# Nanobody against the Staphylococcus DUF1801 domain-containing protein, one mutation at a time

The target is the DUF1801 domain-containing protein from Staphylococcus, possibly a single domain of it.

Target sequence: MESTDVIVQKNGTFILGFSKAKPHFAVAPEKHTLDTFAKEIEKTGYQMTKMFMKIKWTDEVNYTLLYDIIDFNIHDKKDSRFFWRQ

Starting nanobody: QVQLQESGGGLVQSGGSLRLSCAASRNSSRFQYAGWYRQAPGNQRELVASIYSLGYTNYVDSVKGRFTISRDIAENTVYLQMNSLNPEDTAVYYCKGRFYEYGELDYYWGKGTQVTVSS

Folding the sequences together gives this model.
Amino acid sequence: MESTDVIVQKNGTFILGFSKAKPHFAVAPEKHTLDTFAKEIEKTGYQMTKMFMKIKWTDEVNYTLLYDIIDFNIHDKKDSRFFWRQ
Amino acid sequence: QVQLQESGGGLVQSGGSLRLSCAASRNSSRFQYAGWYRQAPGNQRELVASIYSLGYTNYVDSVKGRFTISRDIAENTVYLQMNSLNPEDTAVYYCKGRFYEYGELDYYWGKGTQVTVSS
């Protein structure tokens, strides 16, 4: 995976990363969050690795899923003292 | 746009229970995300519990096992069942919801409902 192009953070902690590749962009919300939403991601048809999901440039973007992931990370990491999950 | 109204707060003795409700205004879209927050005097508003679009829930450690967030899709209402209350749960409780309206995702807050737990 290429390096992350955009990072979303809140209160000093990583929330979500985006990376560009030729057929898709990758969304990296950390492994814990991918595991939590794995079934929801599978329903979208997006390809998923252990570290990110892939949204093809031809795919429709599922904004509800993305906002759920963002809200989940903000909640789950609200007391985090680290940039990355430990 | 969307208005959220909390209800169900009040005064309760330690060890007691309350059920909070958050109803979305008529003609709003359905809750996608909802969260319950609380704010005690002199403190920042803090997230307590969350429910996501497909029904996943999450809780802060201090309320796990005692509070349950739930949603009634037909009534477009979100609940917080609060059991085994203690005085440290005393706060104004706020509902936050994410809605999809006219091609846009946006967040709305309720006005809050007071919960007071006496010893």

Every structure and every change in binding below comes from a prediction model; nothing was measured in a lab.

Residues are numbered straight along each chain, not by an antibody scheme.

## Y33→H

Y33 is in CDR1 of the binder, where its ring rests against D71 of the target. Histidine is also aromatic, but smaller.

The Y33→H variant is predicted to bind the target far less tightly than the parent sequence, so Y33 stays. The model can't place this design reliably, which leaves no new contacts to read. One plausible reason is that the smaller ring doesn't fill the space tyrosine occupies.

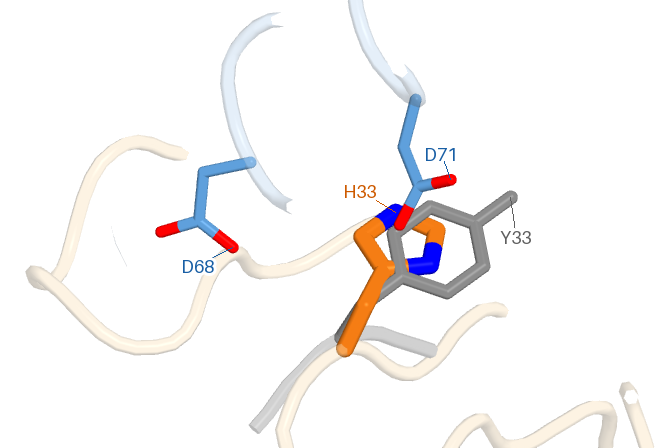
Close-up of Y33→H, with the old side chain in gray, the new one in orange and target residues D68 and D71 in blue. The close-ups each come from a single predicted structure, whose polar contacts are dashed; a bond that most other predictions lack is treated as absent in the text.

## E104→T

E104 sits in CDR3 and has no steady contact with the target. The mutation swaps a negatively charged side chain for a small, neutral, polar one.

Following E104→T, the complex with the target is predicted to be more stable, and this design becomes the parent sequence. T104 doesn't touch the target steadily either. The one gain is elsewhere: the binder's L54 now packs against K43. That hardly explains the result, though removing a negative charge near a site rich in acids (E40, D68, D71) may help.

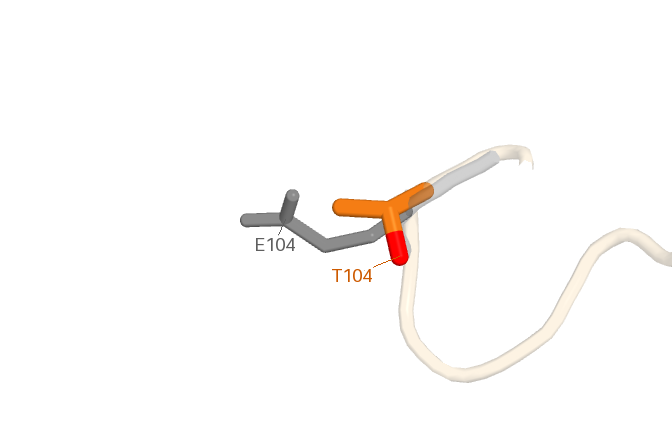
Close-up of E104→T, where no target residue is close enough to be drawn.

## L105→Y

L105, also in CDR3, lies against two target tyrosines, Y63 and Y67. The mutation trades a greasy aliphatic side chain for an aromatic one with a hydroxyl.

Predicted binding goes up, and Y105 is carried forward. The new residue covers the same two tyrosines, while R98 of the binder loses a hydrogen bond to the backbone of T64. The gain probably comes from the aromatic ring suiting a tyrosine-lined patch better than leucine does.

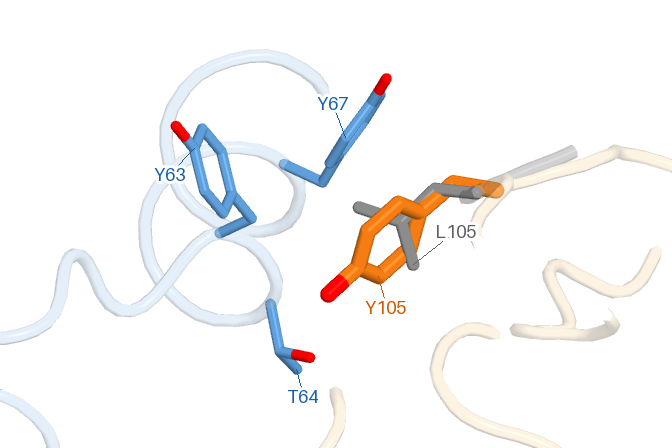
Close-up of L105→Y, with target residues Y63, T64 and Y67.

## S53→K + Y56→S

Both positions are in CDR2. S53 hydrogen-bonds to D68 through both its backbone and its side chain, and Y56 packs against T36 and F72.

This double variant is predicted to bind less tightly than the parent sequence, so neither mutation is kept. K53 holds the backbone bond to D68 and leans on T64, but its side chain no longer bonds to D68. S56 reaches the backbone of T36 and touches F37, giving up F72. L54 and N58 pick up contacts, while Q32 stops packing on T64. Losing the tyrosine's broad ring from F72 may well hurt, but the pair can't be separated.

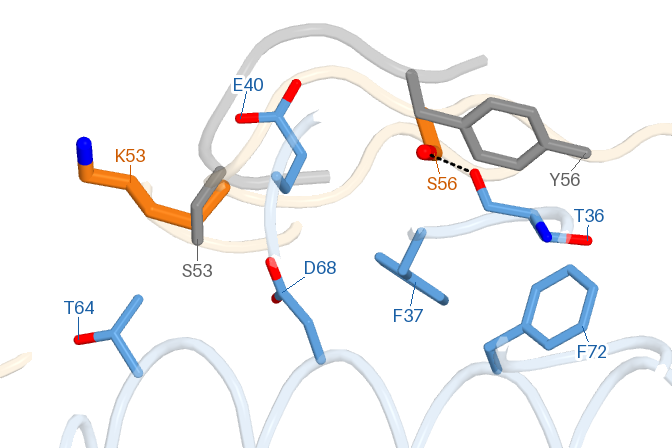
Close-up of Y56→S and S53→K, with target residues T36, F37, E40, T64, D68 and F72.

## R98→K

R98 in CDR3 packs on Y67 and forms salt bridges with D68 and D71. Lysine keeps the positive charge.

Following R98→K, the complex is predicted to be much less stable, and R98 stays. The model finds no dependable placement for this design. Charge alone evidently isn't enough in the model; arginine's larger, flatter charged group is likely better suited to serving two acids at once.

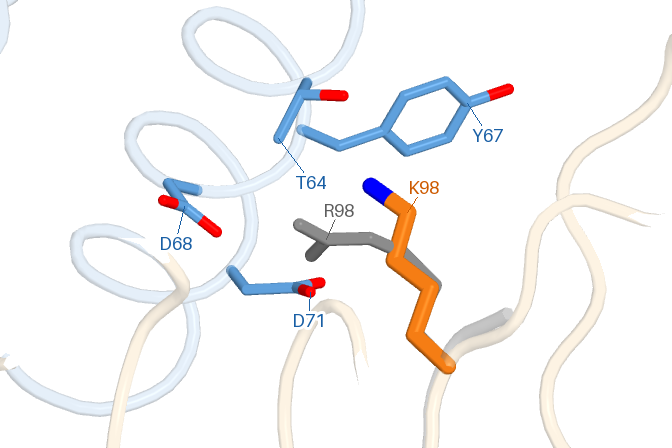
Close-up of R98→K laid onto the earlier design's pose, with target residues T64, Y67, D68 and D71.

## Y33→D

Back to CDR1, where Y33 now packs against H75 in the current parent. Aspartate is small and negatively charged.

Predicted binding goes down sharply, and the mutation is dropped. Again the model offers no trustworthy pose. Aspartate lacks the ring that covers H75, and it would put a negative charge in a neighborhood that already holds D68 and D71, so repulsion is a reasonable guess.

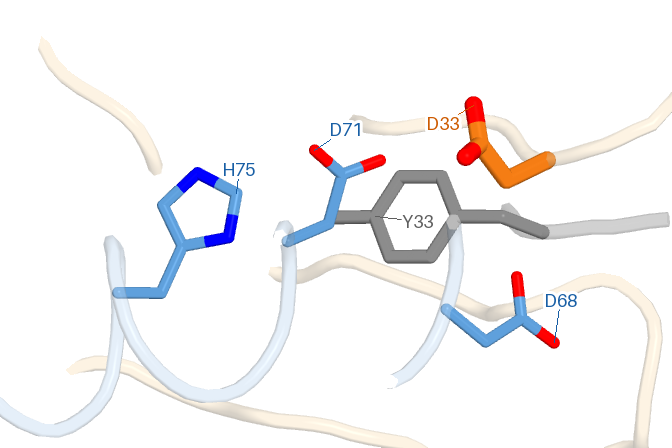
Close-up of Y33→D, with target residues D68, D71 and H75.

## N58→I

N58, in CDR2, only just reaches F72. Isoleucine is greasier and might be expected to like a phenylalanine neighbor.

The N58→I variant is predicted to bind less tightly than the parent sequence, so N58 remains. I58 does make fuller contact with F72, but Y56 loses its own packing there, and Q32 no longer packs on T64. The likely reading is that the new side chain gains F72 at the expense of a better partner.

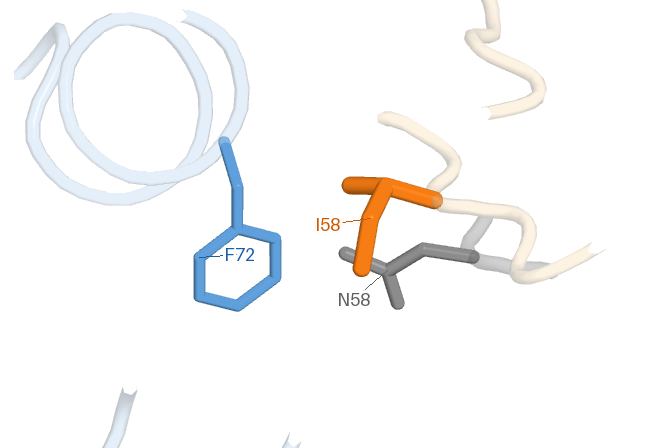
Close-up of N58→I, with target residue F72.

## Y52→G + L54→W + R98→S

Three mutations at once. Y52 in CDR2 packs on F37, D68, D71 and F72 and hydrogen-bonds to H75. L54, also in CDR2, packs on E40. R98 in CDR3 packs on Y67 and pairs with D68 and D71.

Following this triple mutation, the complex is expected to be far less stable, and the parent sequence stands. The model has no reliable pose to show. Glycine removes a whole aromatic side chain and serine removes a positive charge facing two acids, which may be reason enough, though the shares can't be split and W54 can't be judged.

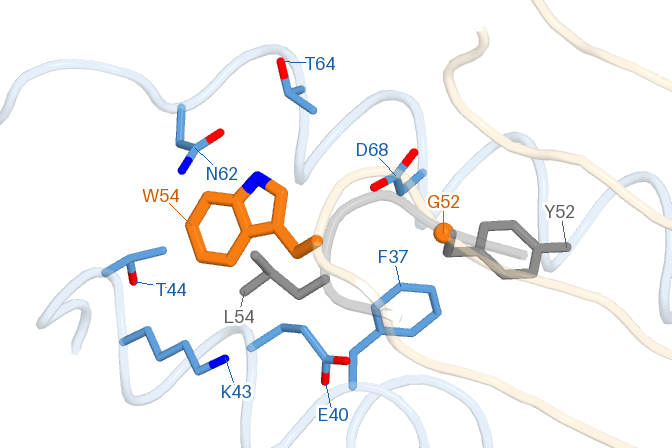
Close-up of L54→W and Y52→G, with target residues including F37, E40, K43, T64 and D68.

## Y33→I

Y33 still packs on H75. Isoleucine keeps some greasy bulk but has neither a ring nor a hydroxyl.

Predicted binding drops a long way, and Y33 stays. As with histidine and aspartate at this position, the model can't settle the design on the target. Isoleucine suggests that greasy bulk by itself doesn't replace tyrosine's large, partly polar ring.

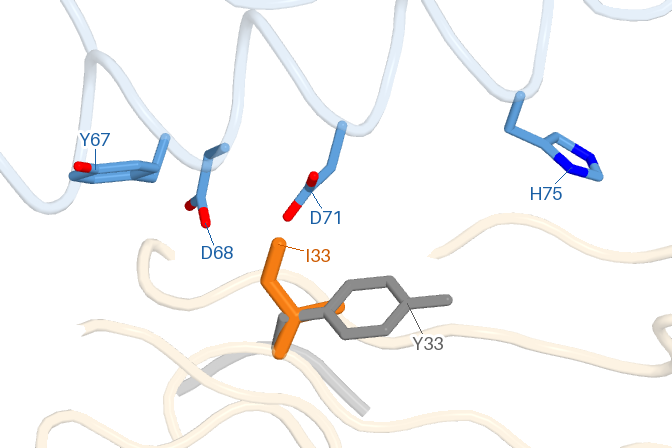
Close-up of Y33→I, with target residues Y67, D68, D71 and H75.

## R98→Y + Y105→P

Both mutations are in CDR3. R98 packs on Y67 and bridges to D68 and D71; Y105 packs on Y63 and Y67.

The double variant is predicted to bind far less tightly than the parent sequence, and both residues revert. No reliable pose emerges. Tyrosine carries no positive charge for the two acids, and proline has no aromatic ring for the two tyrosines. Either loss could matter, and this design doesn't say which matters more.

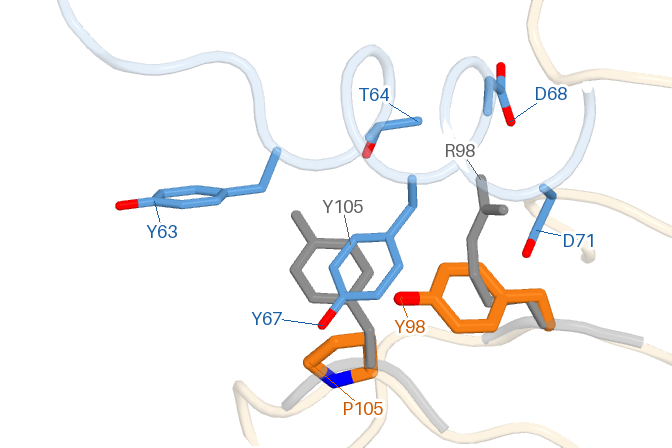
Close-up of R98→Y and Y105→P laid onto the earlier design's pose, with target residues Y63, T64, Y67, D68 and D71.

## Y52→Q

Y52 is the CDR2 residue that packs on F37, D68, D71 and F72 and hydrogen-bonds to H75. Glutamine can still hydrogen-bond but has no ring.

Following Y52→Q, the complex is predicted to be much less stable, so Y52 stays. The model gives no usable pose. Polarity alone seems a poor stand-in for a ring that sits between two phenylalanines.

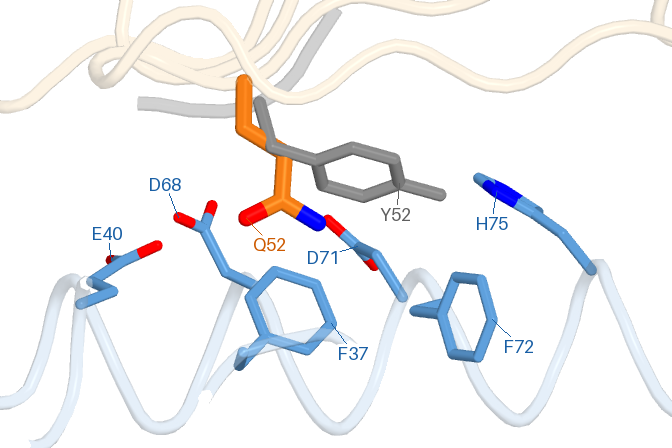
Close-up of Y52→Q laid onto the earlier design's pose, with target residues F37, E40, D68, D71, F72 and H75.

## S50→K + S53→D + R98→K

S50 and S53 are in CDR2, R98 in CDR3. S50 grazes H75, S53 hydrogen-bonds to D68 through backbone and side chain, and R98 packs on Y67 and pairs with D68 and D71.

Predicted binding falls heavily, and none of the three is kept. The pose can't be trusted here either. R98→K on its own already brought a large predicted loss, so it could account for this one. D53 would also set a negative charge beside D68, but its share, like that of K50, is unknown.

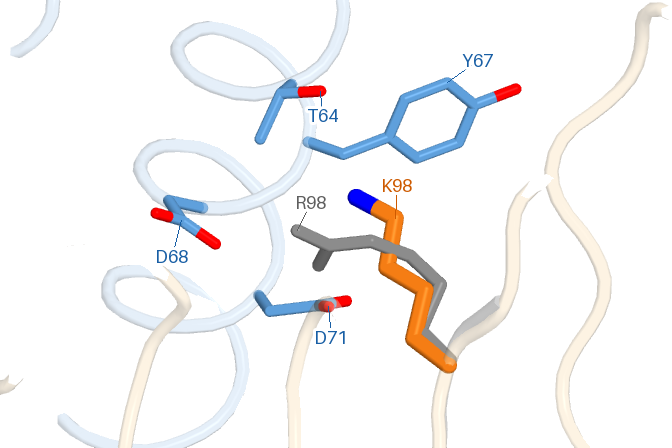
Close-up of R98→K laid onto the earlier design's pose, with target residues T64, Y67, D68 and D71.

## Y52→G + L54→F

Y52 has the same broad set of contacts as before, and L54 packs on E40. One mutation strips a ring from CDR2 while the other adds one two residues away.

This variant is predicted to bind far less tightly than the parent sequence, and it isn't carried forward. Here there is a pose, but it has shifted. G52 only grazes D68, while F54 packs on E40, L65 and D68, and Q32 stops packing on T64. It looks as though a ring at 54 doesn't make up for the one lost at 52.

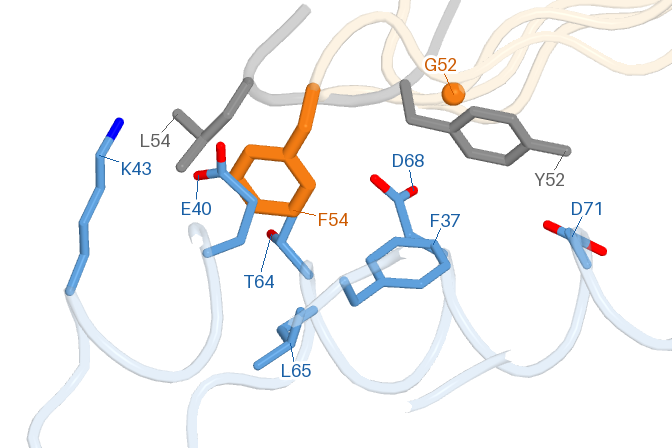
Close-up of L54→F and Y52→G, with target residues including F37, E40, L65, D68 and D71.

## Q32→N + A34→G + Y100→E

Q32 in CDR1 hydrogen-bonds to T64 and packs on it. A34, also in CDR1, and Y100 in CDR3 have no steady target contact.

Following these three mutations, the complex is predicted to be more stable, and all three join the parent sequence. N32 keeps the hydrogen bond to T64 but not the packing, while G34 and E100 still touch nothing steadily. The gains are elsewhere: Y52 packs on H75, and Y105 now hydrogen-bonds to both the side chain and the backbone of T64. Those added bonds may explain the improvement, but which mutation brings them about can't be told.

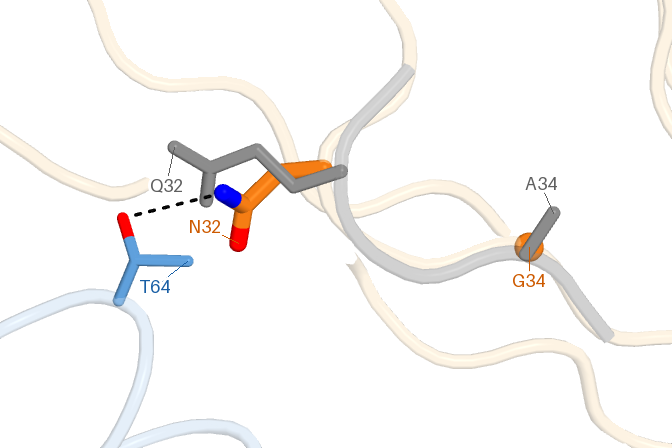
Close-up of Q32→N and A34→G, with target residue T64.

## Y56→D + R98→Y

Y56 in CDR2 packs on T36 and F72. R98 in CDR3 packs on Y67 and D68 and forms salt bridges with D68 and D71.

Predicted binding goes down by a wide margin, so both original residues stay. The binder sits differently on the target: D56 pairs with K78 and touches H75, while Y98 packs on F37 and hydrogen-bonds to E40. The one new salt bridge probably doesn't repay the two that arginine made.

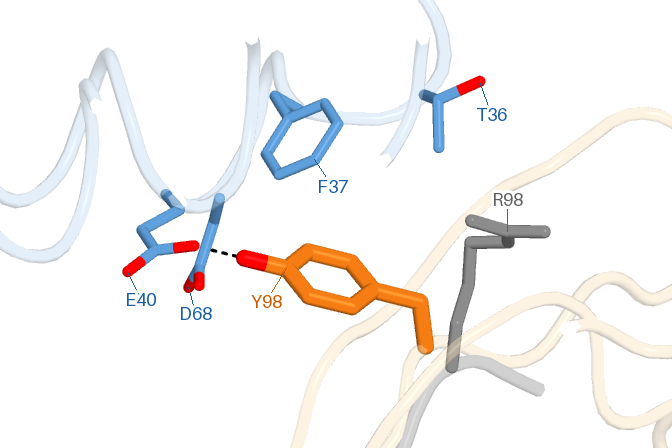
Close-up of R98→Y with the old binder laid onto the new pose, and target residues T36, F37, E40 and D68.

## L54→Q + N58→S

Both mutations are in CDR2. L54 packs on E40, and N58 grazes F72 and D76.

The double variant is predicted to bind more tightly than the parent sequence, and it becomes the new parent. Q54 still packs on E40, S58 has no steady contact, and Y52 loses its packing on H75. The contact list is no richer, so it doesn't explain the gain. A polar side chain may simply be more at ease than leucine beside a charged glutamate, but the two mutations weren't tested apart.

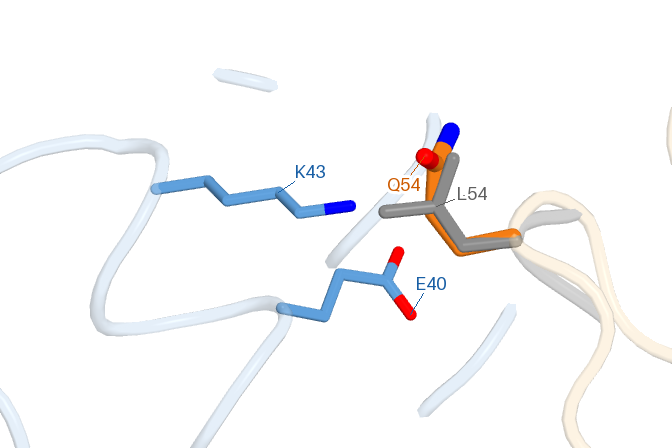
Close-up of L54→Q, with target residues E40 and K43.

## Y52→H

Y52 packs on F37, D68, D71 and F72 and hydrogen-bonds to H75. Histidine retains an aromatic ring, though a smaller one.

Following Y52→H, the complex is predicted to be far less stable, and Y52 remains. The model doesn't find a dependable pose. As at position 33, being aromatic isn't sufficient; tyrosine's greater reach is the likely difference.

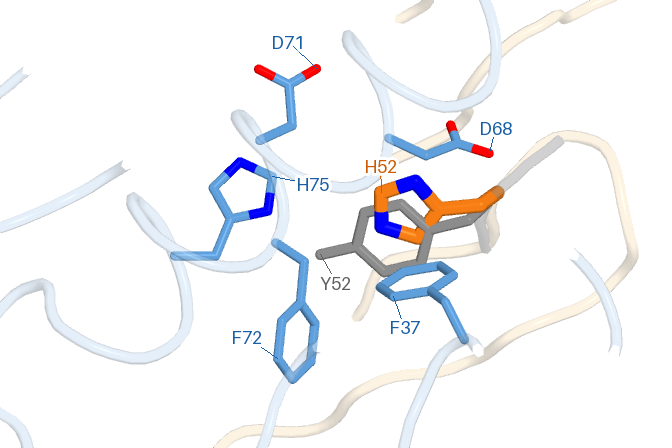
Close-up of Y52→H laid onto the earlier design's pose, with target residues F37, D68, D71, F72 and H75.

## Y52→S

The same tyrosine, with the same contacts, is cut down to serine: the hydroxyl survives but the ring goes.

Predicted binding takes another large drop, and the mutation is discarded. There is no reliable pose. Serine is probably too short to cover F37 and F72, whatever its polarity offers.

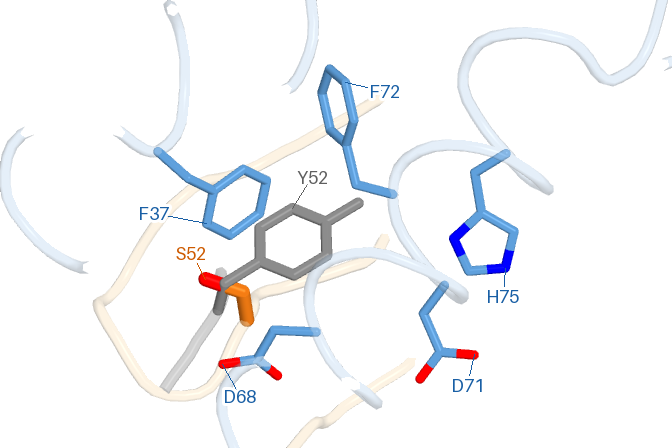
Close-up of Y52→S, with target residues F37, D68, D71, F72 and H75.

## Q54→K + Y105→L

Q54 in CDR2 packs on E40. Y105 in CDR3 packs on Y63, T64 and Y67 and hydrogen-bonds to T64's side chain and backbone.

This variant is predicted to bind less tightly than the parent sequence, so Q54 and Y105 stay. K54 still packs on E40, with no salt bridge seen. L105 keeps Y63 and Y67 but loses T64 altogether. Y52 and Y107 shuffle their contacts slightly. The lost hydrogen bonds are a likely cause, in line with the earlier gain from L105→Y, though K54 may contribute.

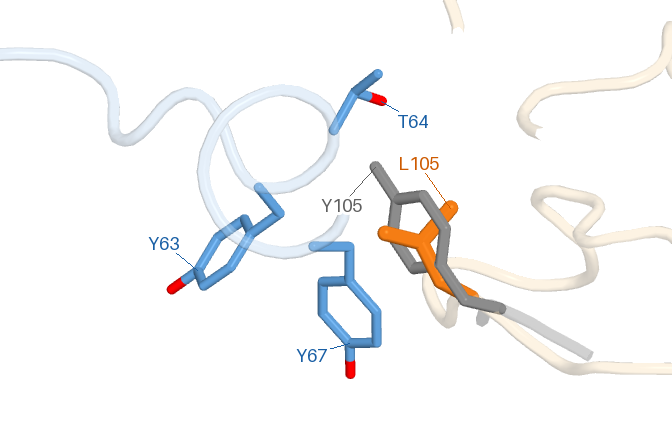
Close-up of Y105→L, with target residues Y63, T64 and Y67.

## The best design overall

The best design is the L54→Q + N58→S one, which also carries E104→T, L105→Y, Q32→N, A34→G and Y100→E. Its predicted binding is far better than the starting nanobody's, and the model is confident in its interface.

Final sequence: QVQLQESGGGLVQSGGSLRLSCAASRNSSRFNYGGWYRQAPGNQRELVASIYSQGYTSYVDSVKGRFTISRDIAENTVYLQMNSLNPEDTAVYYCKGRFEEYGTYDYYWGKGTQVTVSS

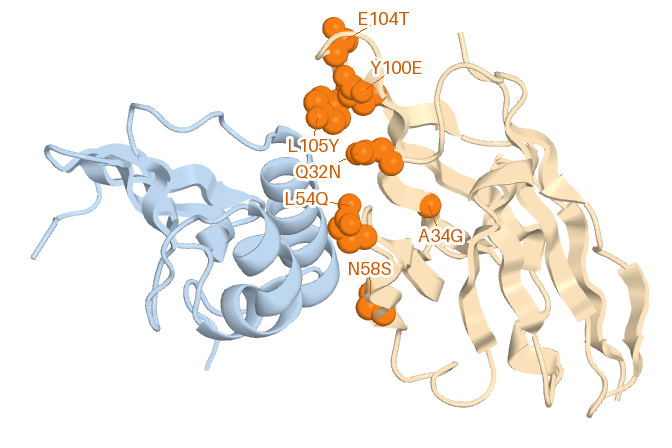
The whole final complex, with the target in pale blue, the binder in pale orange and the side chains that differ from the start as orange spheres.

## What this target wants from a binder

The predictions favor a binder that meets a helical surface mixing acids (E40, D68, D71) with aromatics (F37, Y63, Y67, F72).

Three positions carry most of the load. Position 98 wants arginine: lysine alone costs a lot, and serine or tyrosine appear only in combinations that also fail badly. Positions 33 and 52 want tyrosine. Histidine fails at both, as do aspartate and isoleucine at 33, and glutamine and serine at 52. Large and aromatic with a polar tip is the safe choice.

Position 105 favors tyrosine over leucine, packing on Y63 and Y67 and able to bond to T64. Position 56 probably wants its tyrosine against F72, and position 53 its serine beside D68, but both were changed only alongside other mutations.

Around the edges, the predictions lean toward modest polar side chains: glutamine at 54 near E40, and serine rather than isoleucine at 58, with the caveat that Q54 and S58 arrived together. Threonine at 104 helps without touching the target, a reminder that contacts don't tell the whole story.

What to avoid is shrinking the key tyrosines, swapping out R98, or adding greasy bulk at 58 that crowds Y56 off F72. New contacts elsewhere rarely make up for those losses in the predictions.